The starting design was a helical minibinder of 75 residues, set against a GPW/gp25 family protein from Oceanospirillales.

Target: MSESIDIHTGQPLNREQRIVQNIQVILTTPLQSMVMRREVGSRLNELIDNPVNAAWLTDVYAEAAAAIARWEPDFIVDSFQPVSLTPGNVIINIIGKDAQTGQPLTLSEITLNK

Starting design: SDLVEELEQKLEELKNDEISSDELVDFIKRKNPRLYNIFFRSGFELSDDEDLSKEIVESMVEAAIRLLEEEPFDN

Structure prediction before any mutation:
């Protein structure tokens, strides 16, 4: 009886597809709509306008890891891998695992918002 | 919390030149390999600039402290 059906989705998507979809939404959702009062979105906008240095990339990774930990706890981030770092077009791979199954899961070519 | 306090102390020591950037990074690698992978392994592959070691390590440790204060990451 107790199967791995996610109450929120209820869809035939397998668990890994749901996790990928949720992370794509989390990272591409405008932070202004959720965190206007906390200024989290303004940090990402400032970072994306000034790309291509290690400090900037560190802040991007921190924001992404924090957002995933907060909103998709079923995915554990292990590391990030830059794919494209151009103004207004930031694409990364996210290497991690499913927190419940322990199965490795790599999210390829995730475009960050903007 | 114990790691946050240790990192804050190590960051202060780095700012005062009491430890090197390499010593601080090595400390993080031993104490929390996941944190090391996210910030130091993932971020450094872009470039190895002249002095990114100290100022960048300071920025990375500050970001790491902030991330550790997001409780779900600690596990």
């Amino acid at each position: 009886m107790s199967e791995s059906i996610d109450i929120h989705t209820g869809q035939p998507l397998n668990r890994e597809q749901r996790i990928v979809q949720n992370i794509q939404v989390i990272l591409t959702t405008p932070l202004q709509s959720m965190v206007m009062r906390r200024e989290v979105g303004s940090r990402l906008n400032e970072l994306i306008d000034n790309p291509v240095n290690a400090a900037w990339l560190t802040d991007v990774y921190a924001e992404a890891a924090a957002a995933i930990a907060r909103w998709e706890p079923d995915f554990i981030v292990d590391s990030f891998q830059p794919v494209s770092l151009t103004p207004g077009n930031v694409i990364i791979n996210i290497i991690g695992k499913d927190a419940q199954t322990g199965q490795p899961l790599t999210l390829s070519e995730i475009t960050l918002n903007k | 919390s114990d790691l946050v306090e240790e990192l804050e102390q190590k960051l202060e020591e780095l700012k005062n030149d009491e430890i090197s950037s390499d010593e601080l990074v090595d400390f993080i690698k031993r104490k929390n390999p996941r944190l090391y992978n996210i910030f130091f392994r993932s971020g450094f592959e872009l470039s190895d600039d002249e002095d990114l070691s100290k100022e960048i390590v300071e920025s990375m440790v500050e970001a790491a402290i902030r991330l550790l204060e997001e409780e779900p990451f600690d596990n």

Every structure and outcome here reflects how a structure prediction model saw the interface, and none was measured in a lab.

The binder lay with its third and fourth helices across a helical, alanine-rich face of the target and the strand beside it. From helix 3, R34 and S42 hydrogen-bonded to the backbone of target V77 and F80, respectively. I38 rested on target V77 and F80, F39 on target T58 and A62, and L46 on target L57, P82 and L85. From helix 4, I56, M60 and L67 covered the target's helical face, while E70 formed a salt bridge with target R70.

## Variant 1

L46→N + M60→L ranked lower than the starting design. The model could not place this variant with confidence. Binder L46 had occupied a nonpolar patch, where a polar asparagine would probably fit poorly, but M60 on target T58 was replaced too, so either edit could have been responsible.

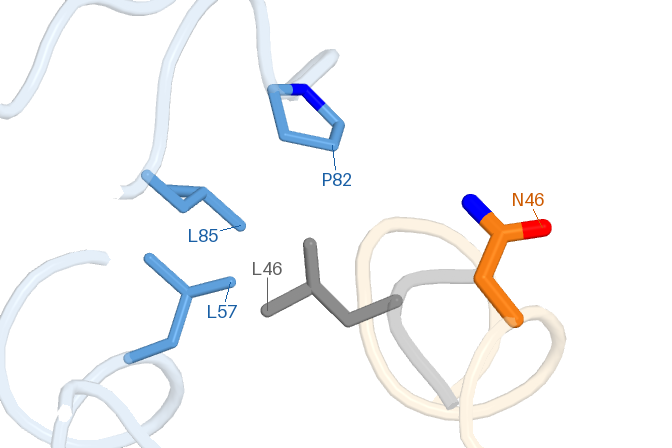
L46→N beside target L57, P82 and L85, with the old side chain in gray, the new one in orange and the target's residues in blue. Dashes in these pictures mark polar contacts in a single prediction; the discussion ignores those that don't recur across predictions.

## Variant 2

R34→Q + A63→L + P72→L also ranked below the start, and its pose was uncertain. The edits replaced the arginine bonded to target V77, the proline on target A69, and an alanine that only grazed target T58, D59 and A62. Their effects could not be separated.

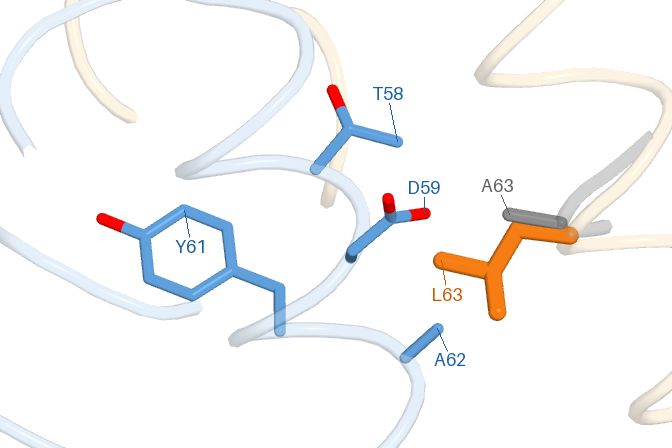
A63→L laid onto the earlier design's pose, with target T58, D59, Y61 and A62.

## Variant 3

With F39→H + A63→V, the design ranked lower. No reliable pose emerged. Histidine put a polar ring where phenylalanine had covered target T58 and A62, and valine added a branched side chain facing the same stretch. Either might have disturbed the fit.

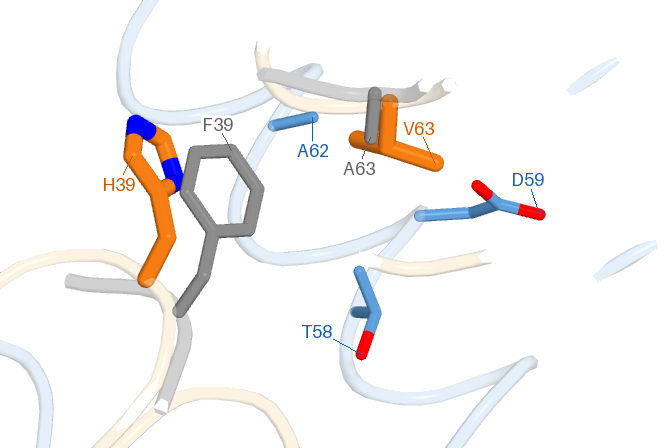
F39→H + A63→V laid onto the earlier design's pose, with target T58, D59 and A62.

## Variant 4

L67→F ranked higher and became the current lead. The ring lay on target A65 and A66, as leucine had, and these small residues plausibly left room for a broad, flat partner. Elsewhere, the backbone of binder F39 gained a hydrogen bond to target T58, and binder L52 and M60 reached target A54. Binder E70 and P72 lost their packing on target A66 and A69.

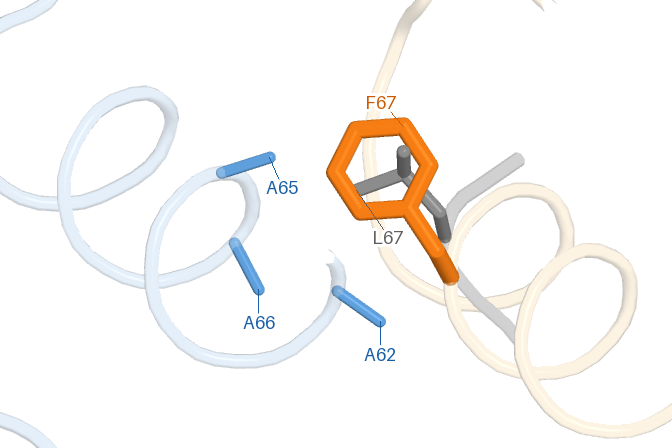
L67→F against target A62, A65 and A66.

## Variant 5

F39→L ranked higher again and was carried forward. Leucine kept the backbone hydrogen bond to target T58 and the contact with A62, but its side chain now leaned on target Y61 instead of T58. Binder F67 also reached target A62. A smaller hydrophobic residue may have let the helices settle together more comfortably.

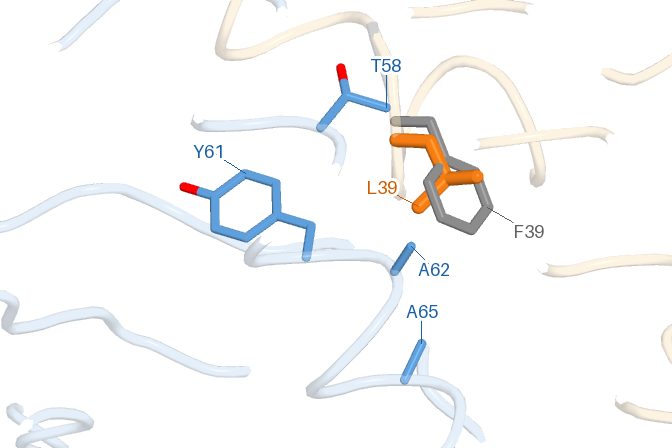
L39, from F39→L, among target T58, Y61, A62 and A65.

## Variant 6

L52→R ranked far below the current lead. Binder L52, in a loop, had only brushed target A54, and that light contact did not explain why the pose became uncertain. The leucine may have supported the binder's own fold, or a long charged side chain may have suited this nonpolar spot badly.

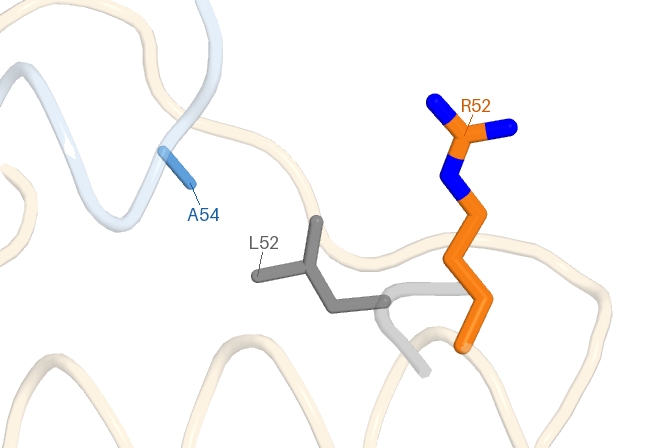
L52→R laid onto the earlier design's pose, next to target A54.

## Variant 7

R34→I + A63→F ranked far lower, leaving no dependable pose. Isoleucine could not supply the side-chain hydrogen bond that binder R34 made to the backbone of target V77. Phenylalanine, meanwhile, may have been too large for the space facing target T58, D59 and A62.

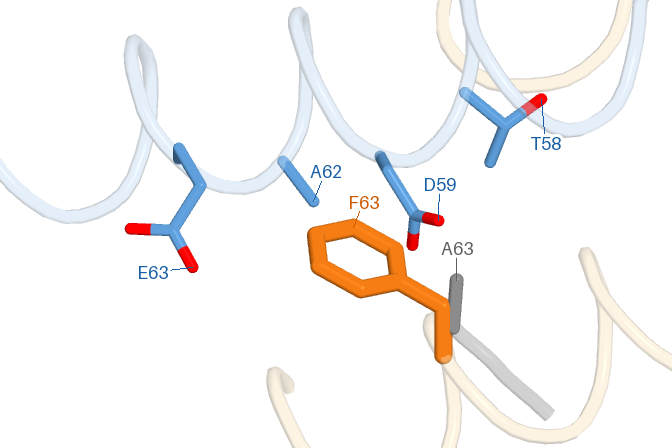
A63→F laid onto the earlier design's pose, with target T58, D59, A62 and E63.

## Variant 8

E13→M + L46→F + F67→L came out lower in the ranking. Binder position 13 had no steady contact with the target before or after. L46 had by now shifted to target V52 and N53, whereas F46 met V52, L57 and L85. Leucine at binder position 67 lost target A65. Undoing the edit from variant 4 was a likely cost, though the other edits may have contributed.

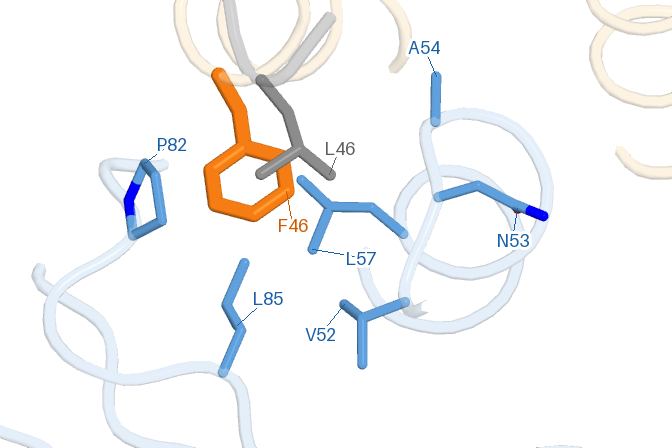
L46→F among target V52, N53, A54, L57, P82 and L85.

## Variant 9

A63→L, on its own, ranked far lower. The model again failed to settle on a pose. Binder A63 had made only glancing contact with target T58, D59 and A62, yet there was apparently little room to spare. Crowding here could also account for variants 2, 3 and 7.

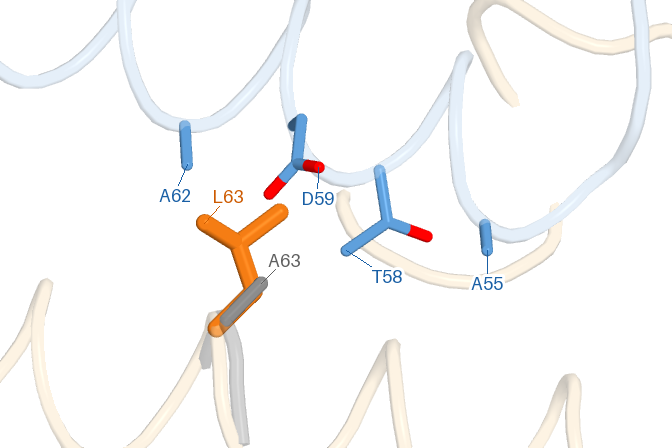
A63→L laid onto the earlier design's pose, facing target A55, T58, D59 and A62.

## Variant 10

S42→G + A63→S ranked higher, and the pair joined the lead. Binder S42 had packed on target Y61 and bonded to the backbone of F80; glycine gave up that bond and only skimmed target L57 and Y61. Binder S63 gained a hydrogen bond to target D59. A small hydroxyl side chain would suit a tight space beside a carboxylate, but neither edit was tested alone.

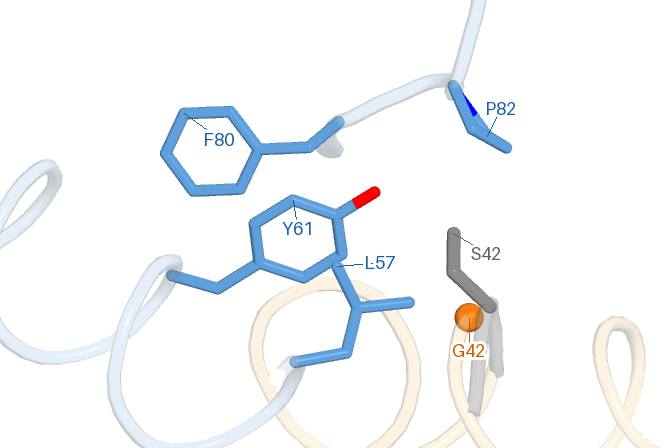
S42→G near target L57, Y61, F80 and P82.

## Variant 11

N37→Q + I56→D + E71→V ranked above the current lead and replaced it. Binder position 37 stayed in faint contact with target D78 and S79, and D56 largely let go of target A55, on which isoleucine had rested. V71 covered target A69 as well as A66, a sensible nonpolar match, though its share of the gain was unknown. Binder E70 also came close to target E63, a potentially repulsive pairing.

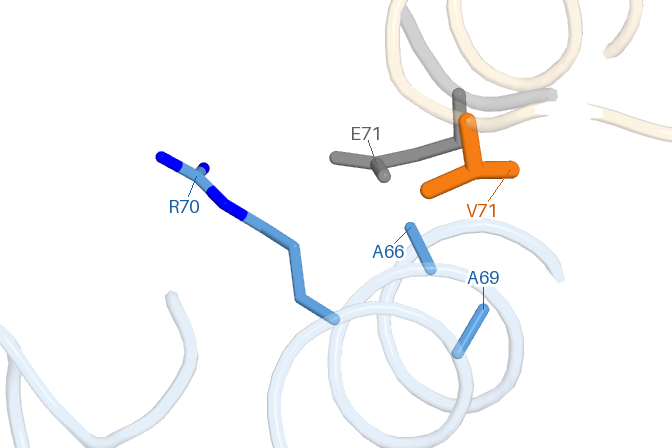
E71→V beside target A66, A69 and R70.

## Variant 12

G43→V + E70→R ranked lower. Binder G43 had hardly met target A54 and L57, while valine pressed on both and on T58 and Y61. The arginine traded the binder's salt bridge to target R43 for one to target E63, removing the like-charge pairing. Binder L39 lost its backbone bond to target T58, M60 left target A55, and L46 moved from target N53 to P82, suggesting that the binder had been nudged out of position.

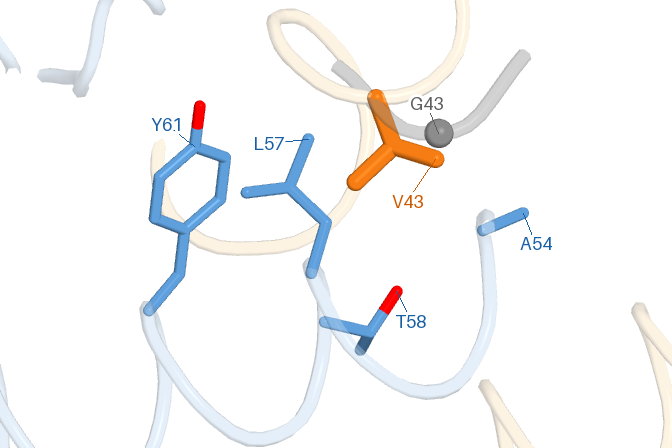
G43→V against target A54, L57, T58 and Y61.

## Variant 13

The single edit R34→M ranked far lower. Its placement on the target was unresolved. Methionine is long and flexible like arginine, but cannot donate a side-chain hydrogen bond to the backbone of target V77. That bond was probably an anchor, and since glutamine and isoleucine had also appeared only in lower-ranked variants, arginine's reach or charge may have mattered too.

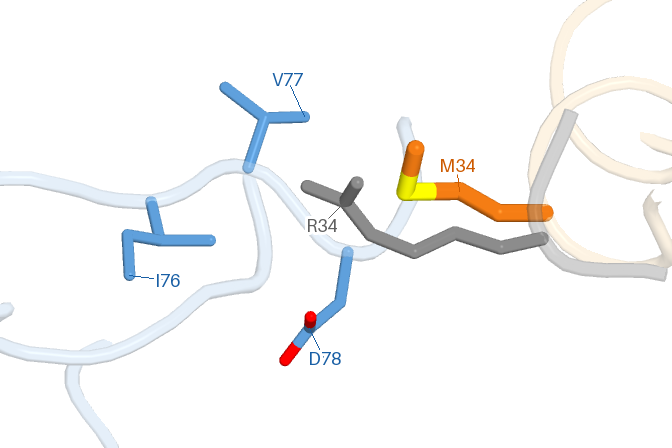
R34→M laid onto the earlier design's pose, by target I76, V77 and D78.

## Variant 14

I38→V + S59→M + R66→M fell far lower in the ranking, with no trustworthy pose. The edits shortened the side chain lying on target V77, D78 and F80, enlarged one that just reached target A55, and removed binder R66's salt bridge to target D59. Any of these could have contributed.

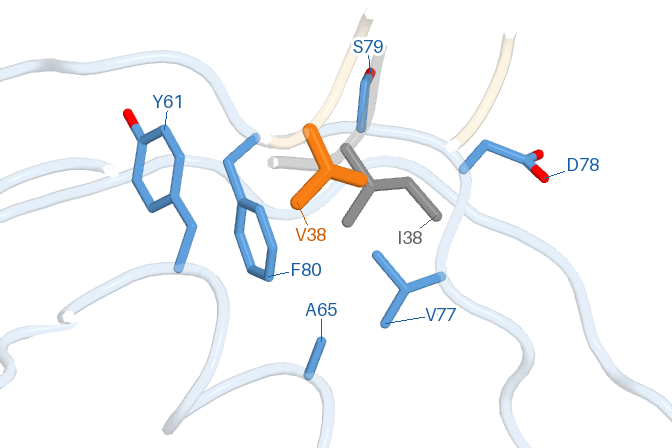
I38→V laid onto the earlier design's pose, with target Y61, A65, V77, D78, S79 and F80.

## Variant 15

G43→W + S47→D + R66→I ranked lower than the current lead. Tryptophan spread over target N53, A54 and L57, but binder D47 lost serine's faint contact with target A54, and I66 gave up the salt bridge to target D59. Helix 3 also shifted its contacts: Q37, F40 and L46 gained target S79, T58 and P82, respectively, while I38 and L46 lost target D78 and N53. Bulk at position 43 and the missing salt bridge were both plausible costs.

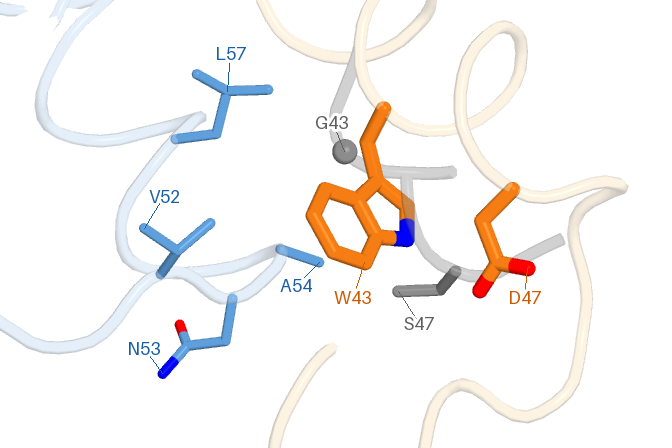
G43→W + S47→D near target V52, N53, A54 and L57.

## Variant 16

Q37→N ranked level with the current lead, or nearly so, and was not kept. Both amides skirted target D78 and S79, and asparagine also grazed F80. This reversal suggested that the gain in variant 11 had come from I56→D, E71→V or both.

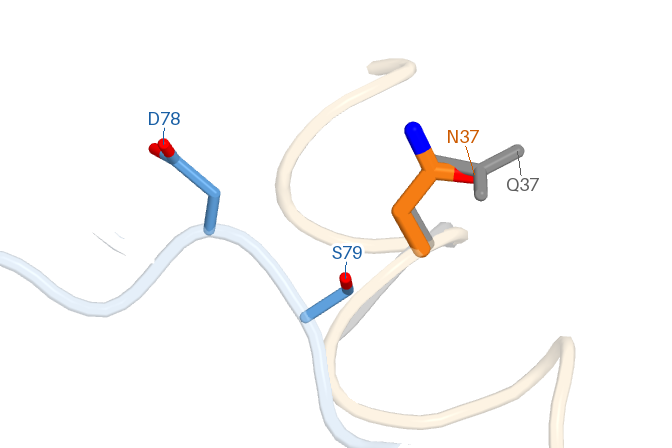
Q37→N alongside target D78 and S79.

## Variant 17

G43→V alone ranked lower. Valine added packing on target A54, L57 and Y61, but binder L39 again lost its backbone bond to target T58. Binder L46 again swapped target N53 for P82, and L52 left target A54. Glycine probably allowed a close approach that a larger residue obstructed, which would fit variants 12 and 15 as well.

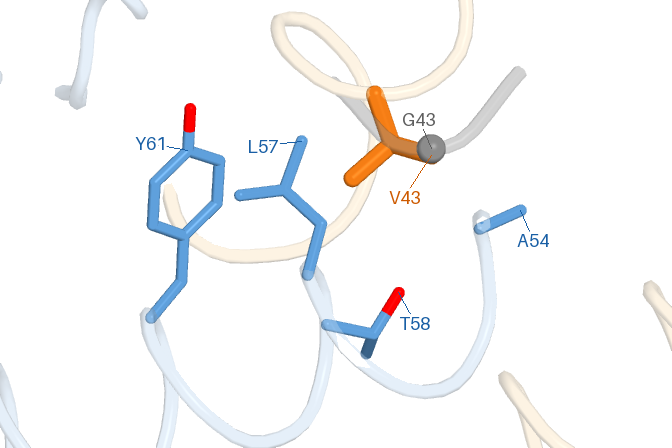
G43→V facing target A54, L57, T58 and Y61.

## Variant 18

F40→L ranked far lower, and the model found no convincing pose. Binder F40 had scarcely touched target T58, so its contacts did not explain the drop. The ring may have been needed within the binder to hold helix 3 in place.

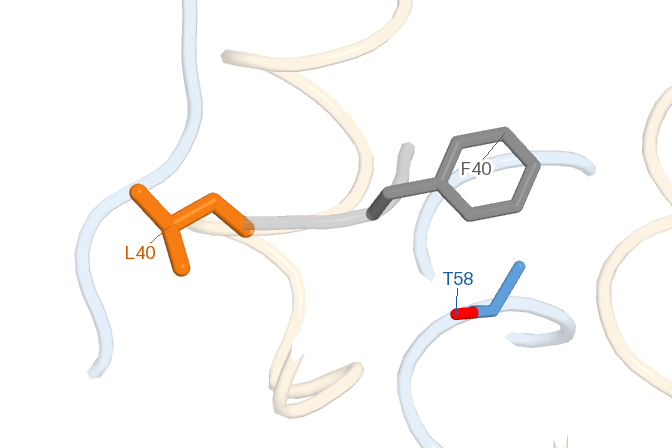
F40→L laid onto the earlier design's pose, near target T58.

## The final design

Variant 11 was the best overall, carrying N37→Q + F39→L + S42→G + I56→D + A63→S + L67→F + E71→V. It ranked far higher than the start, and its predicted interface was confident.

Final design: SDLVEELEQKLEELKNDEISSDELVDFIKRKNPRLYQILFRGGFELSDDEDLSKEDVESMVESAIRFLEEVPFDN

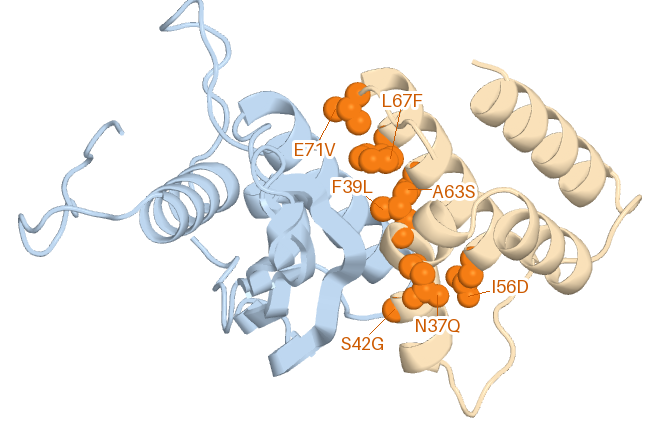
The final complex, with the target in pale blue, the binder in pale orange and side chains that differ from the start as orange spheres.

## What this target wants

The predictions favor nonpolar cover along the target's helical face. Single edits supported leucine at binder position 39, against target Y61 and A62, and phenylalanine at 67, over target A62, A65 and A66. Binder I38, L46, M60 and V71 completed that cover, though none was tested alone.

Among polar contacts, the best supported was binder R34's bond to the backbone of target V77. The final design also met target D59 with S63 and R66, and target R43 with E70, although that glutamate remained close to target E63.

The predictions favor keeping binder positions 43 and 63 small, with glycine at the first and serine or alanine at the second. They also favor leaving binder F40 and L52 in place despite their light contact with the target. The main thing to avoid is adding bulk at positions 43 and 63 just because they look underused: larger residues there appeared only in lower-ranked designs, even when they touched more of the target.